User: A loop glutamate, held through both side-chain and backbone hydrogen bonds, marks this site on an RNA-binding S4 domain-containing protein from Eubacteriales.

The target is MSEAVFIGTDFIRLDAFLKLCGAATTGGEAKLAVGGGLVLVNGEVCTARGRKLRENDEITYENAVYTVRKWIK

The starting antibody Fv is VH: EVQLVESGGGLVQPGGSLRLSCAASGFILGIVSIHWVRQAPGKGLEWVASIRASKGSIYYADSVKGRFTISADTSKNTAYLQMNSLRAEDTAVYYCARLAAAALDYWGQGTLVTVSS VL: DIQMTQSPSSLSASVGDRVTITCRASQRVYDYKRLAWYQQKPGKAPKLLIYSASRLQSGVPSRFSGSRSGTDFTLTISSLQPEDFATYYCQQMNKDGSATFGQGTKVEIK

Backbone model:
Amino acid sequence: MSEAVFIGTDFIRLDAFLKLCGAATTGGEAKLAVGGGLVLVNGEVCTARGRKLRENDEITYENAVYTVRKWIK
Amino acid sequence: EVQLVESGGGLVQPGGSLRLSCAASGFILGIVSIHWVRQAPGKGLEWVASIRASKGSIYYADSVKGRFTISADTSKNTAYLQMNSLRAEDTAVYYCARLAAAALDYWGQGTLVTVSS
Amino acid sequence: DIQMTQSPSSLSASVGDRVTITCRASQRVYDYKRLAWYQQKPGKAPKLLIYSASRLQSGVPSRFSGSRSGTDFTLTISSLQPEDFATYYCQQMNKDGSATFGQGTKVEIK
Repeated sequence: MSEAVFIGTDFIRLDAFLKLCGAATTGGEAKLAVGGGLVLVNGEVCTARGRKLRENDEITYENAVYTVRKWIK
Repeated sequence: EVQLVESGGGLVQPGGSLRLSCAASGFILGIVSIHWVRQAPGKGLEWVASIRASKGSIYYADSVKGRFTISADTSKNTAYLQMNSLRAEDTAVYYCARLAAAALDYWGQGTLVTVSS
Repeated sequence: DIQMTQSPSSLSASVGDRVTITCRASQRVYDYKRLAWYQQKPGKAPKLLIYSASRLQSGVPSRFSGSRSGTDFTLTISSLQPEDFATYYCQQMNKDGSATFGQGTKVEIK
């Protein structure tokens, strides 16, 4: 089961998302992980740290899968 | 270029010890999980242990728990597998591999460990 | 703990044949995105072919494909080539950081 990660905005940057959910422990780790091709967005390798993630996007890093969710209005 | 190189294999008697090294280049070892996977002669792949130094996460297969210790020295970009109380069934080629996006995308060439009288 | 059962254990095929290998998980896999397929030739390390159950690794020929139906995962080689005679393994990356391999499928020349 993927881990739901809630955001309060329409989107979040990939590097910020990895920090938010604790998948990366530091901003430096997030930068290296994305730039090194270690992260999938919707099943595809993504090297763009500023990739805008929106509701229902799935992020895979290491042994975990995360799903972007939005707060209910 | 991503590369992993294992070393430290050899012939050892039952009850003996060996320390394997997995030297990484082309990436920072400490921010990814490194996995040891072994293959006995003529047999399939068996996962052994993993470490992610950045989170302090370490896991072992039941077959090696209490006998093997995985570690990493991030200043040397190297992971280690300390193998104690070796048994004949530990005879295998030992590979190290890195985890990327839930798959082992790069593997070393392996180092042979033979446990025999 | 998830067990992965591959079938068949071995098969014989000719160049040009369509080959299908199945890997069945012992229980429902919540995170099918953590299933991979590897190719291994004698004396060599395994090579990643498919990640996330169906995604082709960079540099792998398009004749390889992966799919999932429930707990069954399939690797297909659409037209077998001489260099594809090897042993194939599925692998699940478990949530607890451990990994589980299938027992392997040897693809041999008929």

How should I read the results?

Reply: Structures and binding effects alike are computed, not measured. Numbering is sequential along each chain. Antibody residues carry VH or VL; the rest, including that glutamate, Glu62, are the target's. Each candidate is compared with the template, the best design so far.

User: VL Tyr51, in the framework, rests against Leu40. Is Y51I worth pursuing?

Reply: Yes, it is predicted to bind better and becomes the template. Isoleucine only grazes Leu40, and VL Arg55 loses its salt bridge to Glu44, so the contacts don't explain the gain.

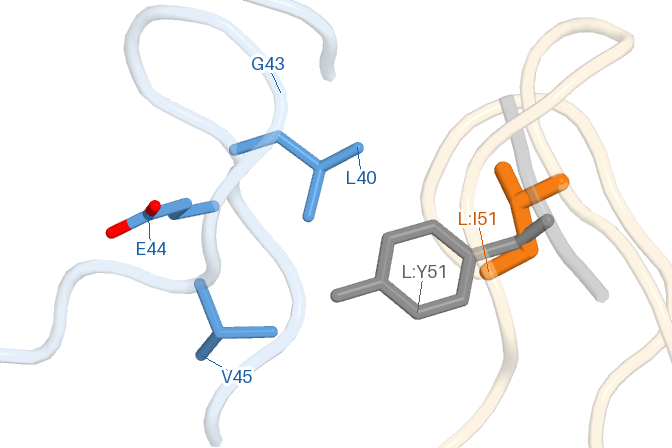
VL Y51I beside Leu40 and Gly43, with the old side chain gray, the new one orange and the target blue. Dashes in these pictures mark polar contacts in a single prediction; the discussion ignores those that don't recur across predictions.

User: In CDR-H2, VH Arg52 bonds to the Ala23 backbone, salt-bridges Glu29 and touches Glu62, while VH Ser54 hydrogen-bonds to Glu29. Is R52Y with S54Y likely to hurt?

Reply: Yes, severely: no reliable complex is predicted. Two bulky rings probably cannot replace the charge pairing and compact hydrogen bond at Glu29.

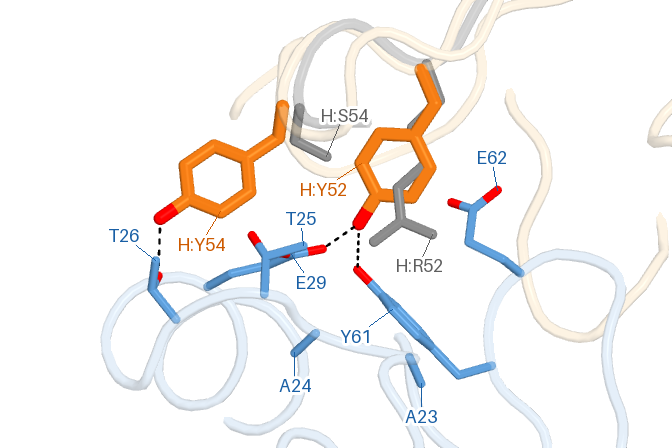
VH R52Y and S54Y near Ala23, Glu29 and Glu62.

User: VH Leu99, in CDR-H3, lies against Glu62 and Asn63. Does L99F bind less well?

Reply: Yes, less well in the prediction. Phenylalanine touches the same pair, but contacts with Glu29, Met1 and Val65 disappear elsewhere. The ring may shift how the antibody sits.

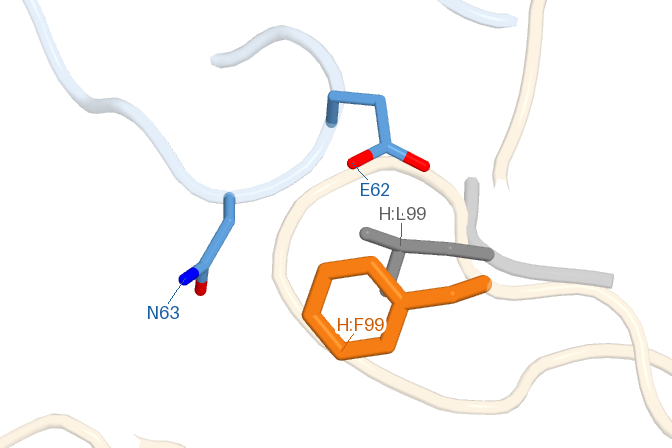
VH L99F beside Glu62 and Asn63.

User: VH Ile31, in CDR-H1, contacts Glu29 and Leu32, and its backbone bonds to Tyr61. VL Gly97, in CDR-L3, skims Asn63. Is VH I31F with VL G97A worth pursuing?

Reply: No, predicted binding is worse. Alanine meets Asn63 and phenylalanine keeps both helix contacts, but the Tyr61 bond goes, as does the VL Asn94 backbone bond to Asn63. Either enlargement could be displacing a loop.

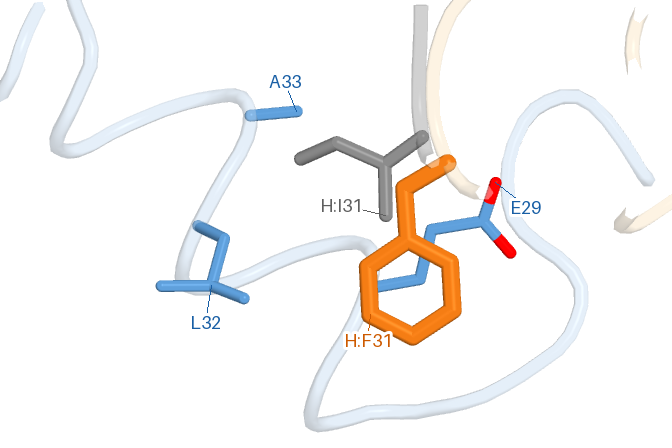
VH I31F against Glu29, Leu32 and Ala33.

User: VH Ser33 holds Glu62 through backbone and side chain. Would S33D hurt, alongside VH I31L at that helix contact?

Reply: Yes, predicted binding falls sharply, with no dependable pose. Aspartate facing Glu62 suggests charge repulsion, though leucine may contribute.

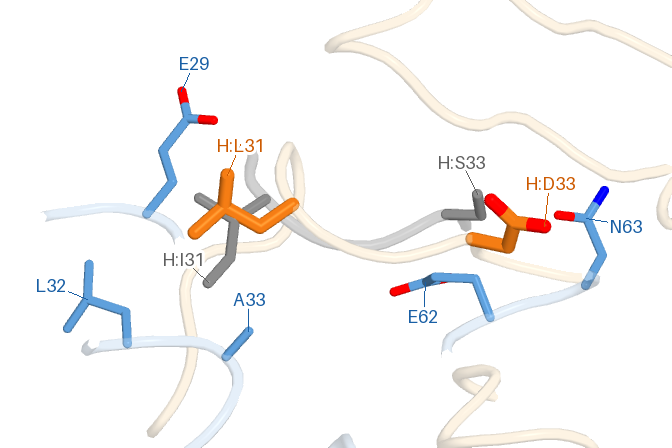
VH I31L and S33D near Glu29, Leu32 and Glu62.

User: VH Ala101, in CDR-H3, touches Leu40 and Thr60. Does A101Y, with S33T at the Glu62-bonding VH serine, bind less well?

Reply: No, it is predicted to bind far better, and both mutations enter the template. Threonine keeps both Glu62 bonds, tyrosine spans Leu38, Leu40 and Thr60, and VH Arg52 gains a salt bridge to Glu62. Covering that largely nonpolar patch plausibly helps, but neither mutation is tested alone.

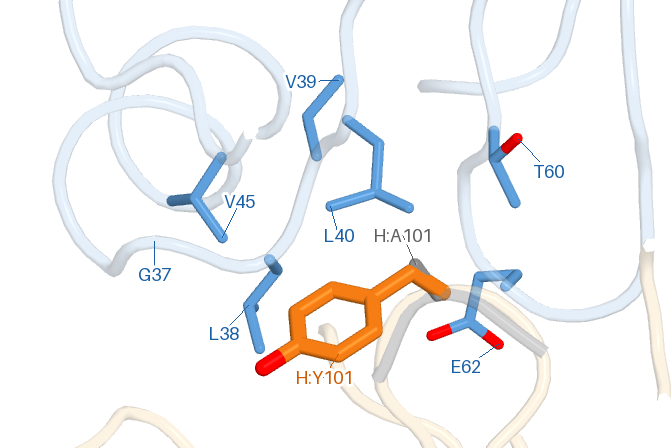
VH A101Y over Leu38, Leu40 and Thr60.

User: VH Tyr101 covers those three residues, and the VL Asn94 backbone bonds to Asn63. Is VH Y101V with VL N94E worth pursuing?

Reply: No, expected binding is far worse. The backbone bond survives, but valine reaches only Leu40. Lost coverage is a likely cause, although the added negative charge may matter too.

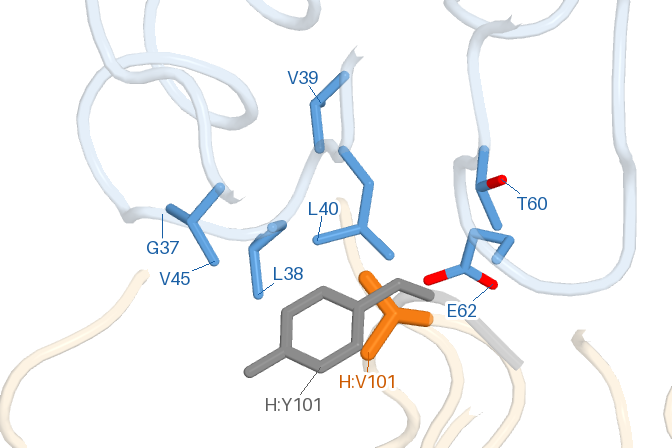
VH Y101V near Leu38, Leu40 and Thr60.

User: Is VH L99K, replacing the leucine against Glu62 and Asn63, likely to hurt when paired with VL N94D at the Asn63 backbone bond?

Reply: Yes, the predicted loss is large. Aspartate keeps that bond, and lysine salt-bridges Glu62 and bonds to Asn63. However, VH Arg52 loses its own Glu62 bridge and VH Ser54 releases Glu29. The lysine may compete with existing partners and be costly to bury.

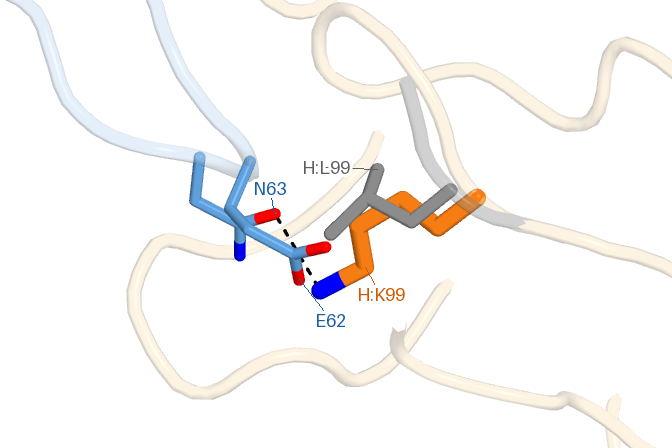
VH L99K beside Glu62 and Asn63.

User: VH Thr33 bonds to Glu62, while VH Lys55 bonds to the Gly22 backbone and touches Thr25. Does T33K with K55R bind less well?

Reply: Yes, far less well, as modelled. Lysine gives up both Glu62 bonds and bonds to Asn63. Arginine bonds to Ala23 and bridges Glu29 and Glu62, while VH Arg52 loses its Ala23 bond. The new salt bridges apparently cannot repay the disrupted network.

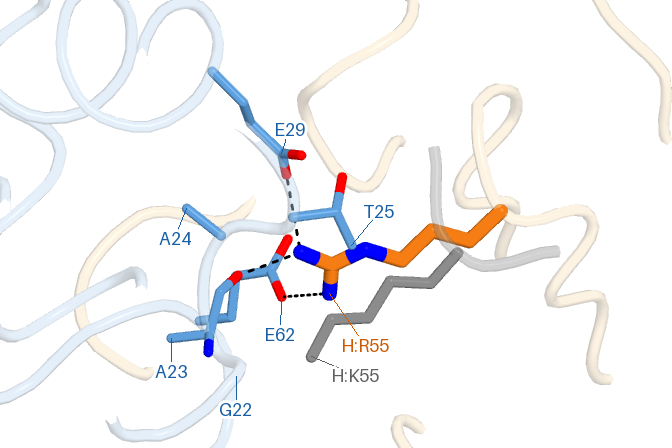
VH K55R near Ala23, Glu29 and Glu62.

User: VH Arg52 bridges both glutamates, and VH Lys55 holds Gly22. Is R52S with K55I worth pursuing?

Reply: No, it is predicted to be far worse, without a credible docked arrangement. Removing both long, positive side chains probably leaves the glutamates and neighbouring backbone short of partners.

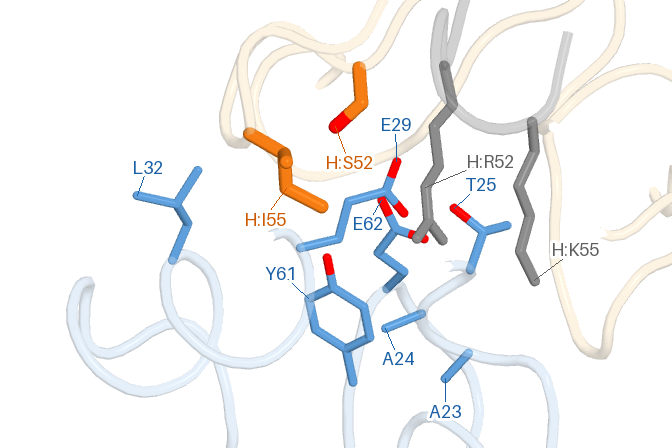
VH R52S and K55I near Ala23, Thr25, Glu29 and Glu62.

User: VH Leu99 adjoins Glu62 and Asn63, and VH Tyr101 covers the leucine patch. Would L99E with Y101W hurt?

Reply: Yes, heavily, and the predicted placement becomes uncertain. Another acid beside Glu62 is suspect, so tryptophan's own effect remains unknown.

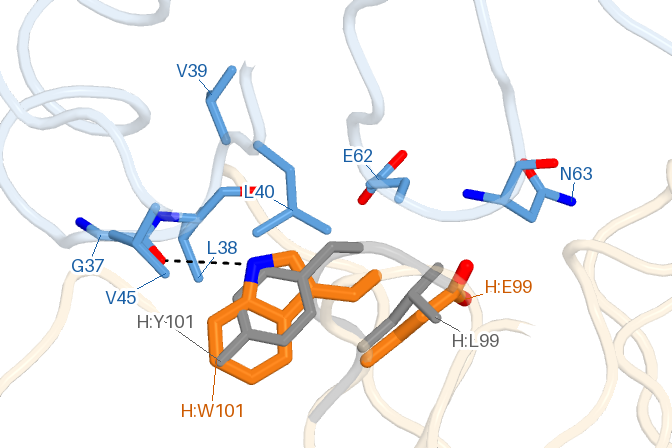
VH L99E and Y101W near Glu62, Asn63, Leu38 and Leu40.

User: VL Arg34, in CDR-L1, brushes Asn63 and Val65. Does R34I, with Y101L replacing the VH ring over the patch, bind less well?

Reply: Yes, predicted binding drops. Isoleucine meets Ala64, and leucine touches Leu38, Val39 and Leu40 but misses Thr60. Tyrosine's reach may matter beyond hydrophobicity, though the VL mutation clouds the comparison.

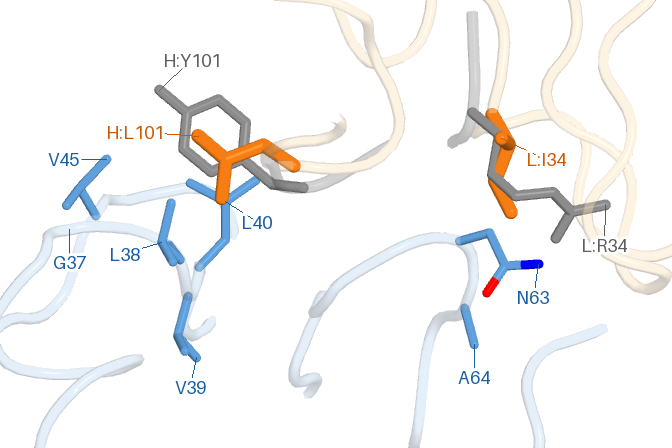
VH Y101L and VL R34I near Leu38, Leu40 and Ala64.

User: VH Leu99 contacts Glu62 and Asn63, and VL Ile51 now contacts Leu40. Is VH L99I with the reversion VL I51Y worth pursuing?

Reply: Yes, it is predicted to bind better, and both join the template. Isoleucine keeps the same partners, while tyrosine touches Leu40 and bonds to the Gly43 backbone, although VH Arg52 loses its Glu62 bridge. Since tyrosine fares worse in the first comparison, either its surroundings now suit it or VH Ile99 supplies the gain.

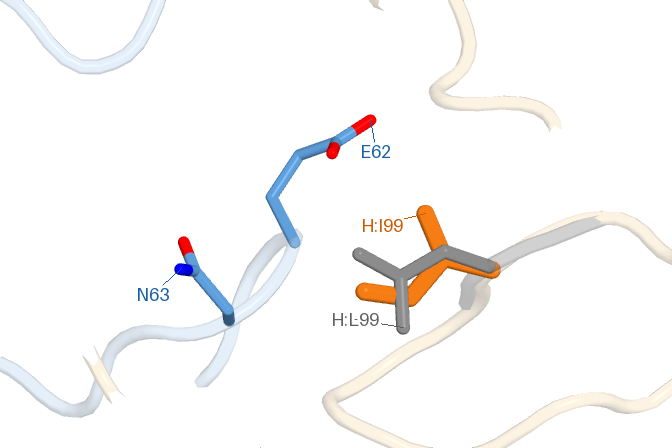
VH L99I beside Glu62 and Asn63.

User: VH Lys55 engages Gly22, Ala23 and Thr25, while VL Ser52, in CDR-L2, hardly reaches Leu40. Is VH K55A with VL S52L likely to hurt?

Reply: Yes, weaker binding is expected. Leucine settles against Leu40, but alanine makes no lasting contact and VH Tyr101 loses Leu38. The added packing probably fails to offset those losses.

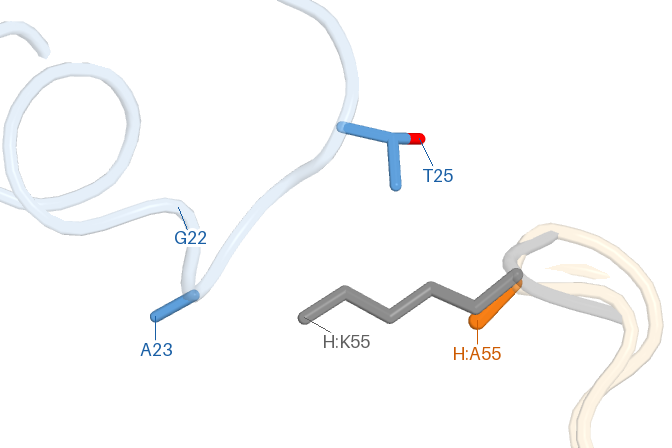
VH K55A near Gly22, Ala23 and Thr25.

User: VH Ile99 sits against Glu62 and Asn63. Does I99M bind less well?

Reply: Yes, the prediction is weaker. Methionine keeps both contacts, but the bonds from VH Ser54 to Glu29 and VL Lys95 to Asn63 disappear. As with phenylalanine, a longer side chain may unsettle the fit.

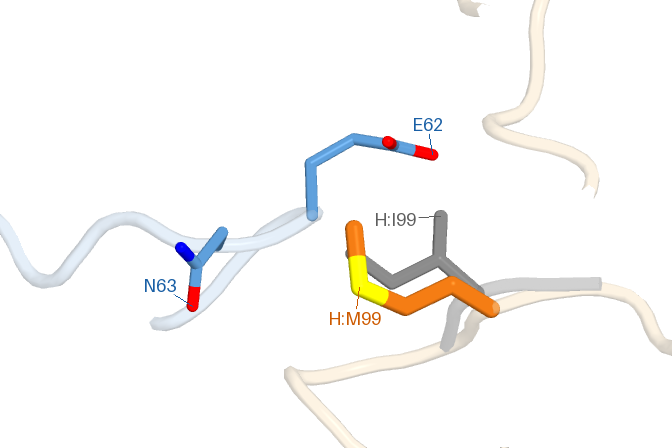
VH I99M beside Glu62 and Asn63.

User: Which design is best overall?

Reply: The one carrying VH S33T, L99I and A101Y, with VL back to its starting sequence. Its interface is confidently modelled, and it is predicted to bind far better than the start.

Its sequence is VH: EVQLVESGGGLVQPGGSLRLSCAASGFILGIVTIHWVRQAPGKGLEWVASIRASKGSIYYADSVKGRFTISADTSKNTAYLQMNSLRAEDTAVYYCARIAYAALDYWGQGTLVTVSS VL: DIQMTQSPSSLSASVGDRVTITCRASQRVYDYKRLAWYQQKPGKAPKLLIYSASRLQSGVPSRFSGSRSGTDFTLTISSLQPEDFATYYCQQMNKDGSATFGQGTKVEIK

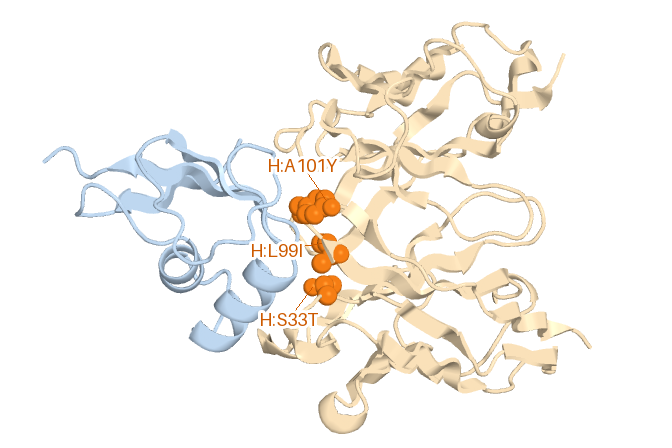
The final complex, with the target pale blue, the antibody pale orange and changed side chains as orange spheres.

User: What does this target want from a binder?

Reply: Around Glu62 and Asn63, the predictions favor a small hydroxyl side chain at VH 33, a compact branched hydrophobe at VH 99, and backbone bonds from VH Ala102 and CDR-L3. They favor tyrosine at VH 101 across Leu38, Leu40, Val45 and Thr60, and isoleucine at VH 31 against Leu32. Toward Glu29 and the Gly22 to Thr25 loop, they favor keeping VH Arg52, Ser54 and Lys55.

They disfavor either charge at VH 33 or 99, phenylalanine or methionine at VH 99, a smaller residue at VH 101, and stripping CDR-H2 of its positive side chains. Most of these preferences come from paired mutations, so individual contributions remain inferred.